The target is the curli assembly protein CsgC from Cronobacter.

Target sequence: MLDLLMIAALSGEVAFKAQPQDAGWQVTPVVTVAHACLCRIEMELRRQGSSGSVVTQQRKVLTLSPNAPLALSTFFLSVAADDTVTLRVTVSDSGTASFTGQWSPPVRT

Starting nanobody, numbered sequentially along its chain: QLQLVESGGGLVQAGGSMRLSCAASRNIFDMDMGWHRQAPGKQRELVAKIVFEETLEADSVKGRFTISRDNTKNTVYLQMNSLKVEDTAVYYCAAQDFGSDLGYWGQGTQVTVSS

Here is the predicted structure of the unmutated complex.
Amino acid sequence: MLDLLMIAALSGEVAFKAQPQDAGWQVTPVVTVAHACLCRIEMELRRQGSSGSVVTQQRKVLTLSPNAPLALSTFFLSVAADDTVTLRVTVSDSGTASFTGQWSPPVRT
Amino acid sequence: QLQLVESGGGLVQAGGSMRLSCAASRNIFDMDMGWHRQAPGKQRELVAKIVFEETLEADSVKGRFTISRDNTKNTVYLQMNSLKVEDTAVYYCAAQDFGSDLGYWGQGTQVTVSS
């Protein structure tokens, strides 16, 4: 055990609060951890479209309190019909442990 | 290779203060740093952790201990105030590269708090 000898395993979840907005979405990731965590959070927005792909990343280091949902940055996404959009959030401690959440726009009429 | 050398331990009266230092043999700017302690017959426990400017202290020491670092001196500190007999332990400096299970430990420094 070499993760600074913290025995408590990193565990949690990423939820997404998403609302339709005009020609797109307003999406807010919400992170909850089971134990106090000084964690790295990486948010990656990947857009794949007919004109190519774009990847946008934000990285933060945050101190998270147990069982207290924390809202992260809100994304305002325009989504063209041919695009695939994925918002991925990865939460890591100092070692190799991590958990991930992913959101994509619903396929609708 | 990274070497960590703790200093500043010793004997102190309950209610007193002490500052531990951890000197690193190379740049630690992008490393996750922490202090752990192990009392006799107990498991080693995290006391405090620092990543860049963000810190986390264990509940048992919150409000009394403060971790800090000086990247220009490759040094991490643990300021210990309002010391209690139960703080008696060997204190270890630890370092970890982000995303690795490999860590580095100092040899430890004894802190003894007398009533």

All structures and outcomes here are computed predictions, not experimental measurements.

## Variant 1: D32L, F98L, G99D

The predicted interface with D32L, F98L and G99D is far worse than that of the starting design, which is the first running best. There, binder D32 forms a salt bridge with target R40, binder F98 packs on target R40, S92 and S94, and binder G99 makes backbone hydrogen bonds with target S94 and G95. The variant has no reliable pose, and no single change can be blamed.

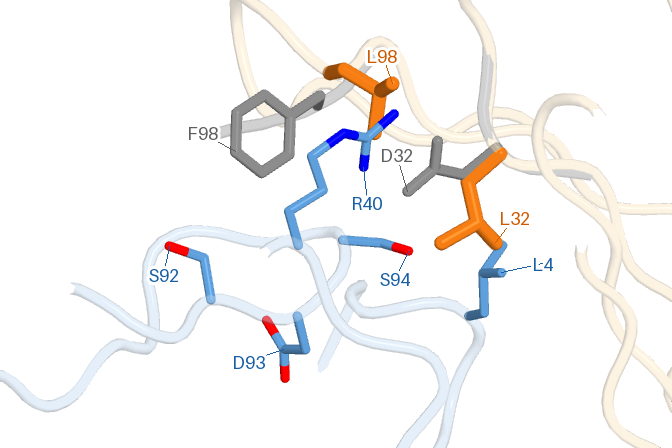
F98L and D32L laid onto the earlier pose near target R40, S92 and S94, with old side chains gray, new ones orange and target residues blue. Each close-up shows one of several predicted models, with close polar atoms joined by dashes; the text counts only contacts that most of the models share.

## Variant 2: D32Y

The D32Y variant is predicted to bind worse than the running best. Tyrosine cannot reproduce this CDR1 aspartate's salt bridge to target R40. Losing that charge with nothing to compensate may be the cost, though the new pose is too uncertain to tell.

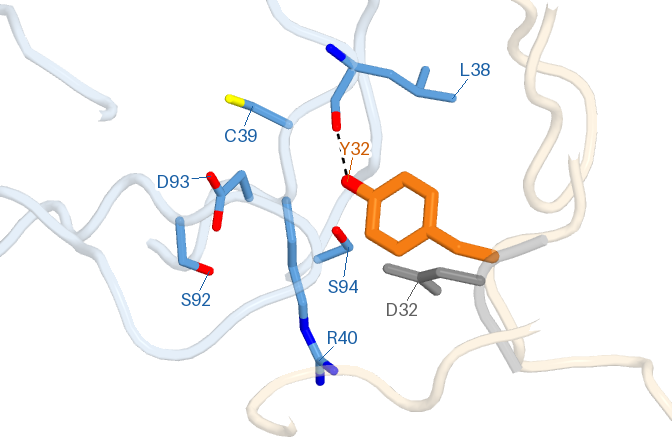
D32Y beside target L38, R40, D93 and S94.

## Variant 3: Q96Y

The binder bearing Q96Y is expected to hold the target less well than the running best. Binder Q96, in CDR3, lies against target L4 and S94. The variant cannot be placed with confidence, so contacts do not explain why tyrosine is a poorer fit in this background.

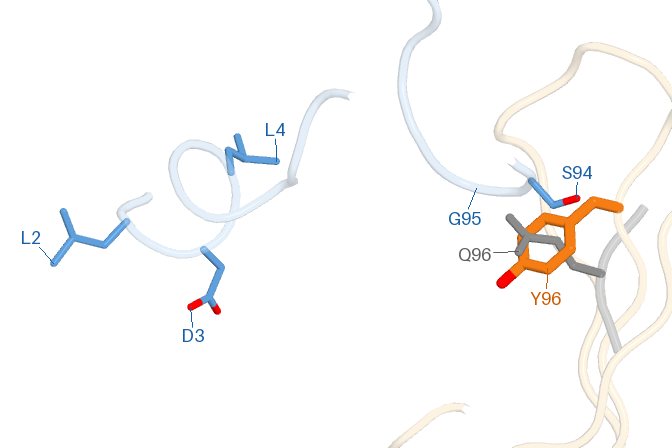
Q96Y near target L4, S94 and G95.

## Variant 4: I50D, F52Y, F98L

With I50D, F52Y and F98L, the modelled interface is far worse than that of the running best. In CDR2, binder I50 only grazes target L38, while binder F52 rests on target V61. No dependable pose emerges. A charge at hydrophobic position 50 could unsettle the nanobody itself, but its effect cannot be separated from those of the two ring changes.

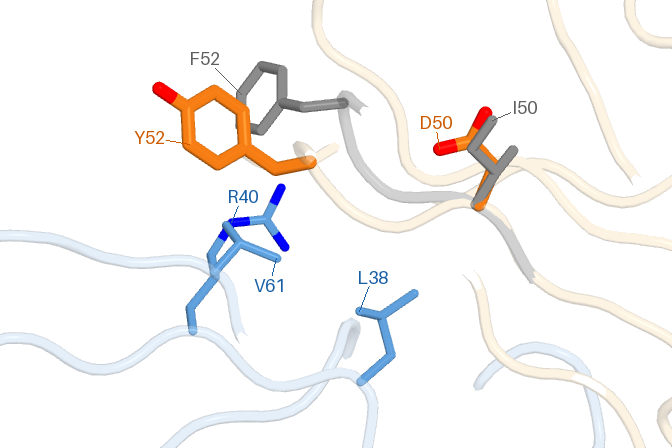
F52Y and I50D laid onto the earlier pose, with target L38, R40 and V61.

## Variant 5: E54G

The E54G variant is predicted to bind far worse than the running best. Binder E54, in CDR2, packs against target L38 and V61 and hydrogen-bonds to target T63. Glycine removes the side chain and probably loosens the loop, although the variant's placement is unresolved.

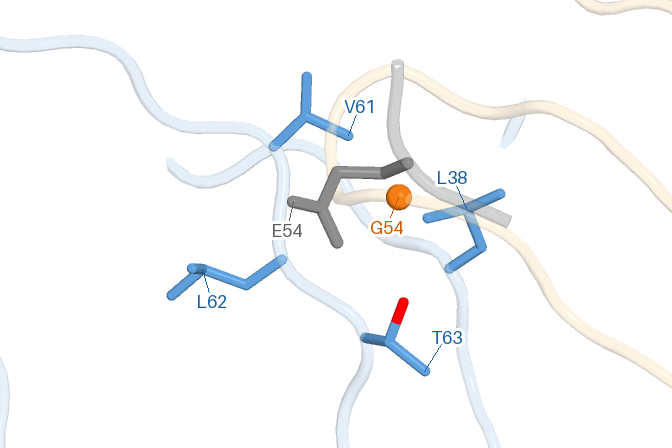
E54G laid onto the earlier pose, with target L38, V61, L62 and T63.

## Variant 6: V51L

The binder bearing V51L is expected to stick less well than the running best. Binder V51, in CDR2, sits on target L38 and V61. Leucine keeps the hydrophobic character but changes the shape, and without a trustworthy pose the loss remains unexplained.

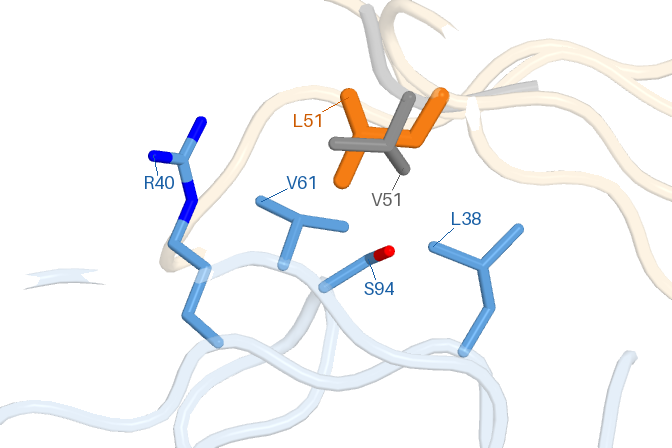
V51L beside target L38, R40 and V61.

## Variant 7: D32Y, V51L, G99D

The predicted interface with D32Y, V51L and G99D is far better than that of the running best, and all three changes are carried forward. Binder Y32 packs on target L38, R40, D93 and S94 and hydrogen-bonds to the L38 backbone. Binder L51 keeps valine's contacts and also reaches target R40. Binder D99 trades glycine's backbone hydrogen bonds for a salt bridge with that arginine.

Elsewhere, binder K49 swaps a hydrogen bond to target S94 for a salt bridge with target D93, binder E54 adds contacts with target L62 and the T63 backbone, and binder Q96 loses its packing.

D32Y and V51L are each unfavorable alone, so their effects depend on context. Perhaps D99 takes over the charge pairing that position 32 gives up, but no variant isolates its contribution.

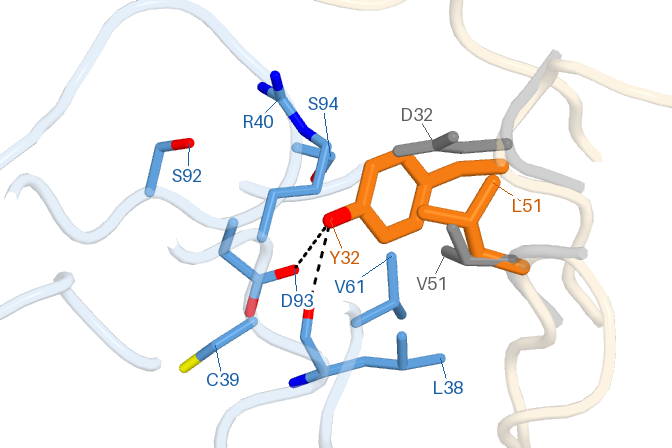
D32Y and V51L among target L38, R40, V61, D93 and S94.

## Variant 8: L56V

The L56V variant is predicted to bind far worse than the new running best. Binder L56, in CDR2, spans target A36, C37, L38 and T63, whereas valine reaches only L38. Hydrophobicity alone seems insufficient here: the side chain also needs the length to cover the patch.

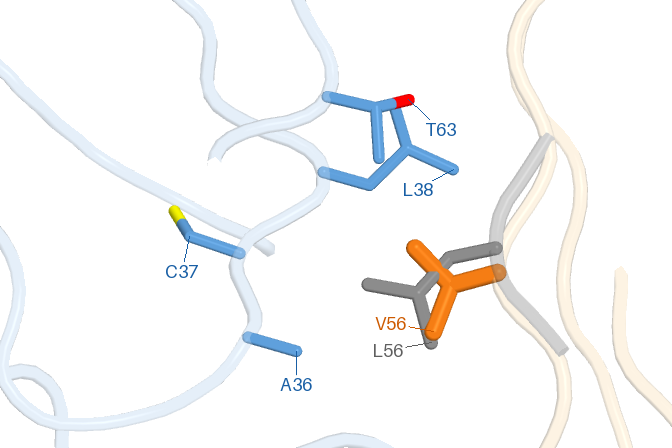
L56V against target A36, C37, L38 and T63.

## Variant 9: L56V, F98N, D101Y

The binder bearing L56V, F98N and D101Y is expected to stick less well than the running best. Valine again touches only target L38. In CDR3, N98 still packs on target R40, and Y101 lies on target G95 and T96 without aspartate's hydrogen bonds to T96. Binder D99 loses its salt bridge, while binder K49 and Q96 gain contacts with the target's S94–G95 loop. The setback is smaller than with L56V alone, suggesting that the two CDR3 changes together offset part of it.

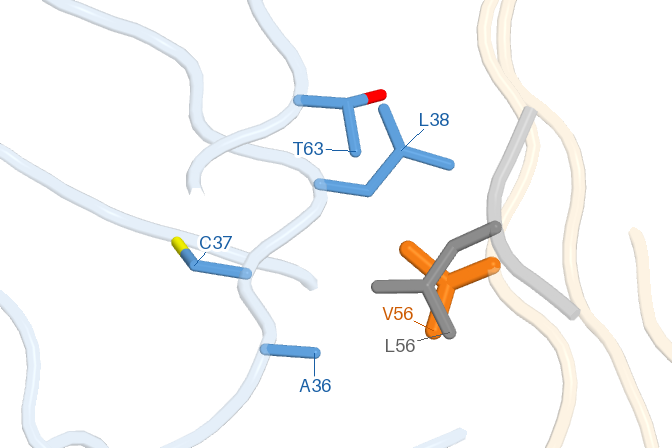
L56V with target A36, C37, L38 and T63 around it.

## Variant 10: Q96Y

The modelled interface with Q96Y is better than that of the running best, and the change is kept. Where binder Q96 hydrogen-bonds to target S94, tyrosine packs on target L4, S94 and G95 and hydrogen-bonds to the G95 backbone. Binder Y32 and K49 gain hydrogen bonds to the same target loop, although binder D99 loses its salt bridge and binder D101 its hydrogen bonds.

This same change is unfavorable in variant 3. The three changes adopted since then apparently create a setting in which the ring can lie along the loop.

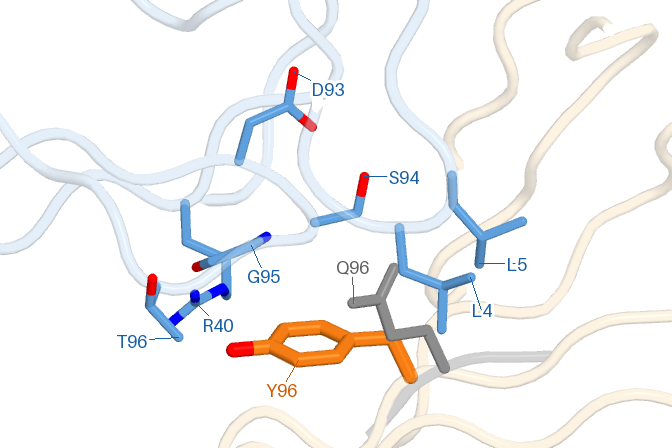
Q96Y beside target L4, S94, G95 and T96.

## Variant 11: E54G

The E54G variant is predicted to bind far worse than the running best. Binder E54 now packs on target L38, V61 and L62 and hydrogen-bonds to target T63, including its backbone. Glycine merely brushes L38 and T63. A large loss in both backgrounds suggests that this glutamate anchors CDR2 to the target's strands.

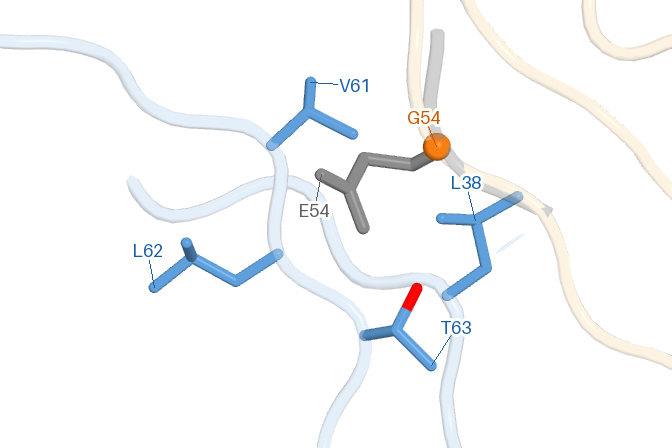
E54G near target L38, V61, L62 and T63.

## Variant 12: G34E, Y96F, D101F

The binder bearing G34E, Y96F and D101F is expected to hold the target less well than the running best. Binder E34, in CDR1, gains a hydrogen bond to target S94, where glycine only skims target L5. However, binder F96 loses tyrosine's contact with target L4 and its bond to the G95 backbone, and binder F101 scarcely reaches target T96. The missing hydroxyl may matter, but the whole pose shifts, so the cause is uncertain.

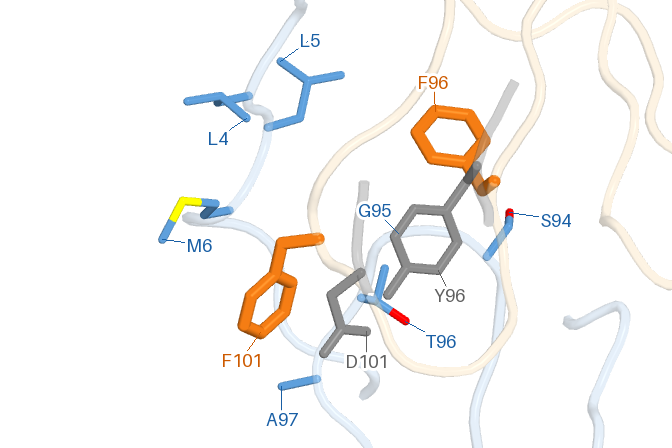
Y96F and D101F near target L4, S94, G95 and T96.

## Variant 13: L51D, Y96F, F98L

With L51D, Y96F and F98L, the predicted interface is far worse than that of the running best, and no reliable pose is found. Binder L51 covers target L38 and V61, where burying a carboxylate would probably be costly. The loss of the binder's Y96 hydroxyl, or of its F98 ring from target R40, may also contribute.

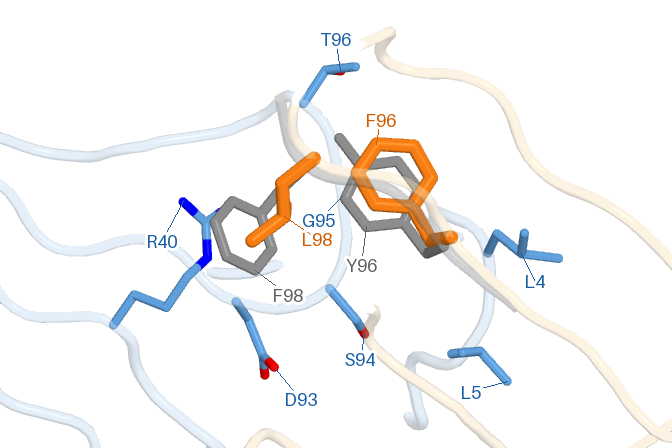
Y96F and F98L laid onto the earlier pose, with target L4, R40, S94 and G95.

## Variant 14: K49V

The K49V variant is predicted to bind worse than the running best. Binder K49, in CDR2, packs on target L5 and L38, forms a salt bridge with target D93, and hydrogen-bonds to target S94 and the L5 backbone. Valine retains only the L38 contact. The site appears to use both parts of lysine, the long hydrocarbon stem and the charged tip.

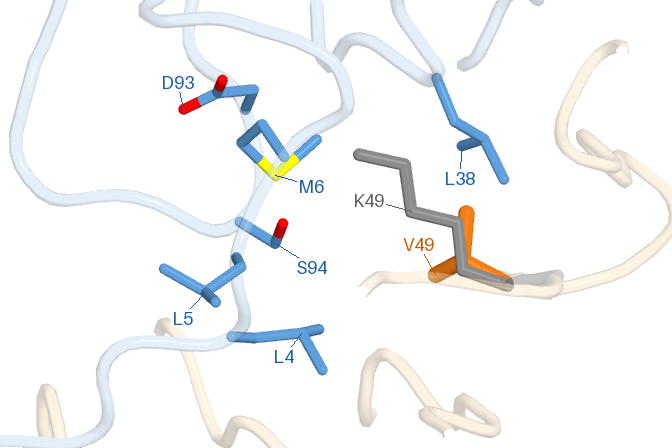
K49V among target L5, L38, D93 and S94.

## Variant 15: Y32F, F98V, L102S

The binder bearing Y32F, F98V and L102S is expected to stick far less well than the running best. Binder F32 keeps tyrosine's packing but loses its hydrogen bonds to the backbone of target L38 and D93. Binder V98 touches target R40 and S92, and binder position 102 has no stable contact before or after. Framework residues H36 and L46 lose their packing on target L5. The lost hydrogen bonds are a plausible but unproven cause, and the return of binder D99's salt bridge does not rescue the variant.

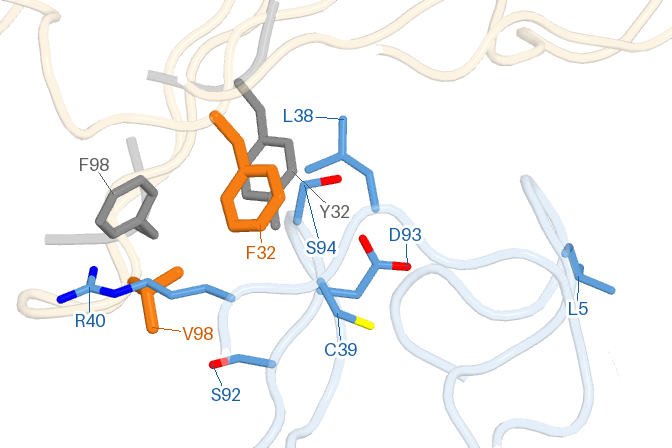
Y32F and F98V beside target L38, R40, S92 and D93.

## Variant 16: K49E, L51T, Y104P

The modelled interface with K49E, L51T and Y104P is far worse than that of the running best. The pose is uncertain, and each change could do harm. Glutamate may repel target D93, threonine offers less hydrophobic surface to target L38 and V61, and proline could distort CDR3 even though binder Y104 makes no lasting contact.

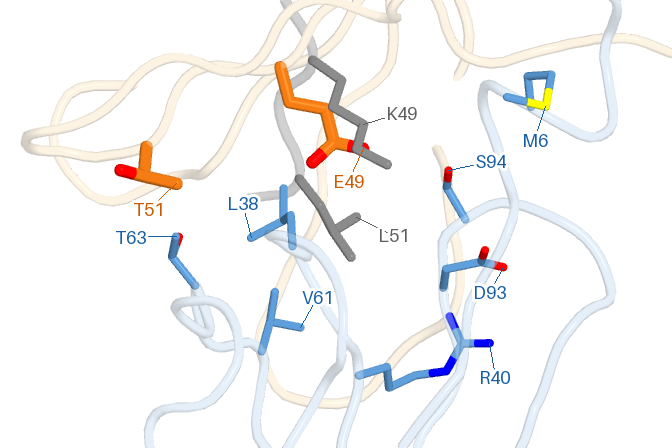
K49E and L51T laid onto the earlier pose, with target L38, R40, V61 and D93.

## Variant 17: Y104W

The Y104W variant is predicted to bind worse than the running best. Tryptophan, at the end of CDR3, gains only a glancing contact with target L4. Meanwhile, binder Y32 loses its bond to the target D93 backbone, and binder L46 and A94 lose packing on target M6 and L5, respectively. The cost therefore seems indirect.

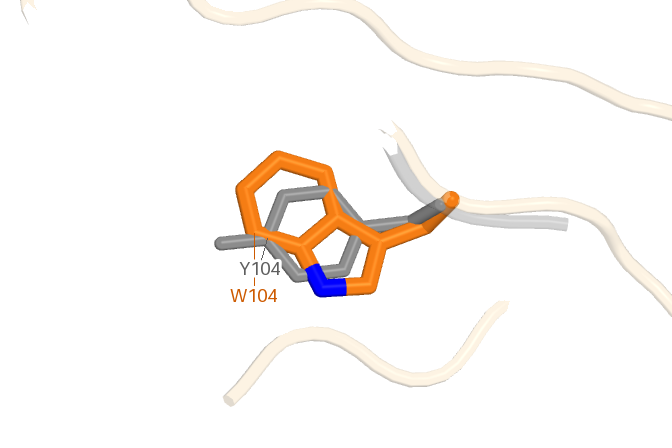
Y104W, with no target residue close enough to be drawn.

## What this target wants

The overall best is variant 10, which carries D32Y, V51L, Q96Y and G99D. It is predicted to bind far better than the starting design, with moderate confidence in its modelled interface.

Final sequence: QLQLVESGGGLVQAGGSMRLSCAASRNIFDMYMGWHRQAPGKQRELVAKILFEETLEADSVKGRFTISRDNTKNTVYLQMNSLKVEDTAVYYCAAYDFDSDLGYWGQGTQVTVSS

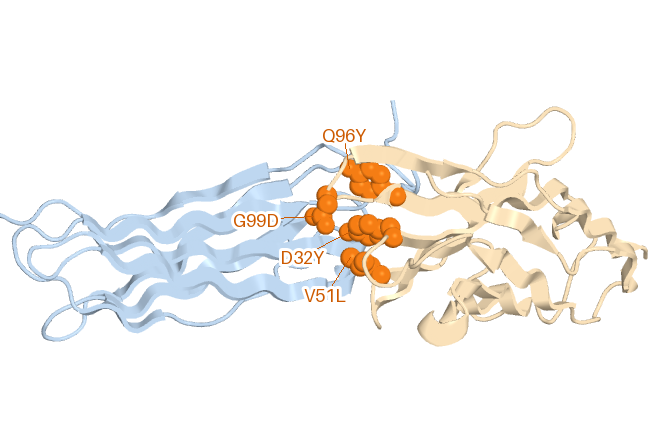
The whole final complex, with the target pale blue, the binder pale orange and the side chains that differ from the start as orange spheres.

The predictions favor a binder that covers the hydrophobic strand surface around target L38 and V61 while hydrogen-bonding to the target's D93–G95 loop. On the strands, that means leucines at binder positions 51 and 56 and a glutamate at 54 that reaches target T63. At the loop, it means a long, positive side chain at binder position 49 and tyrosines at 32 and 96, which combine ring packing with hydrogen bonds to the target backbone. Binder F98 rests on target R40, and framework residues H36, L46, A94 and W105 cover the target's L4–I7 segment.

The predictions favor Y32, L51 and D99 as a set, and Y96 only once that set is present. They disfavor shortening binder residues 49, 54 or 56 and enlarging 104 to tryptophan. Less certainly, since these changes appear only in combinations, they also disfavor a polar residue at 51 and removing the hydroxyl from Y32 or Y96.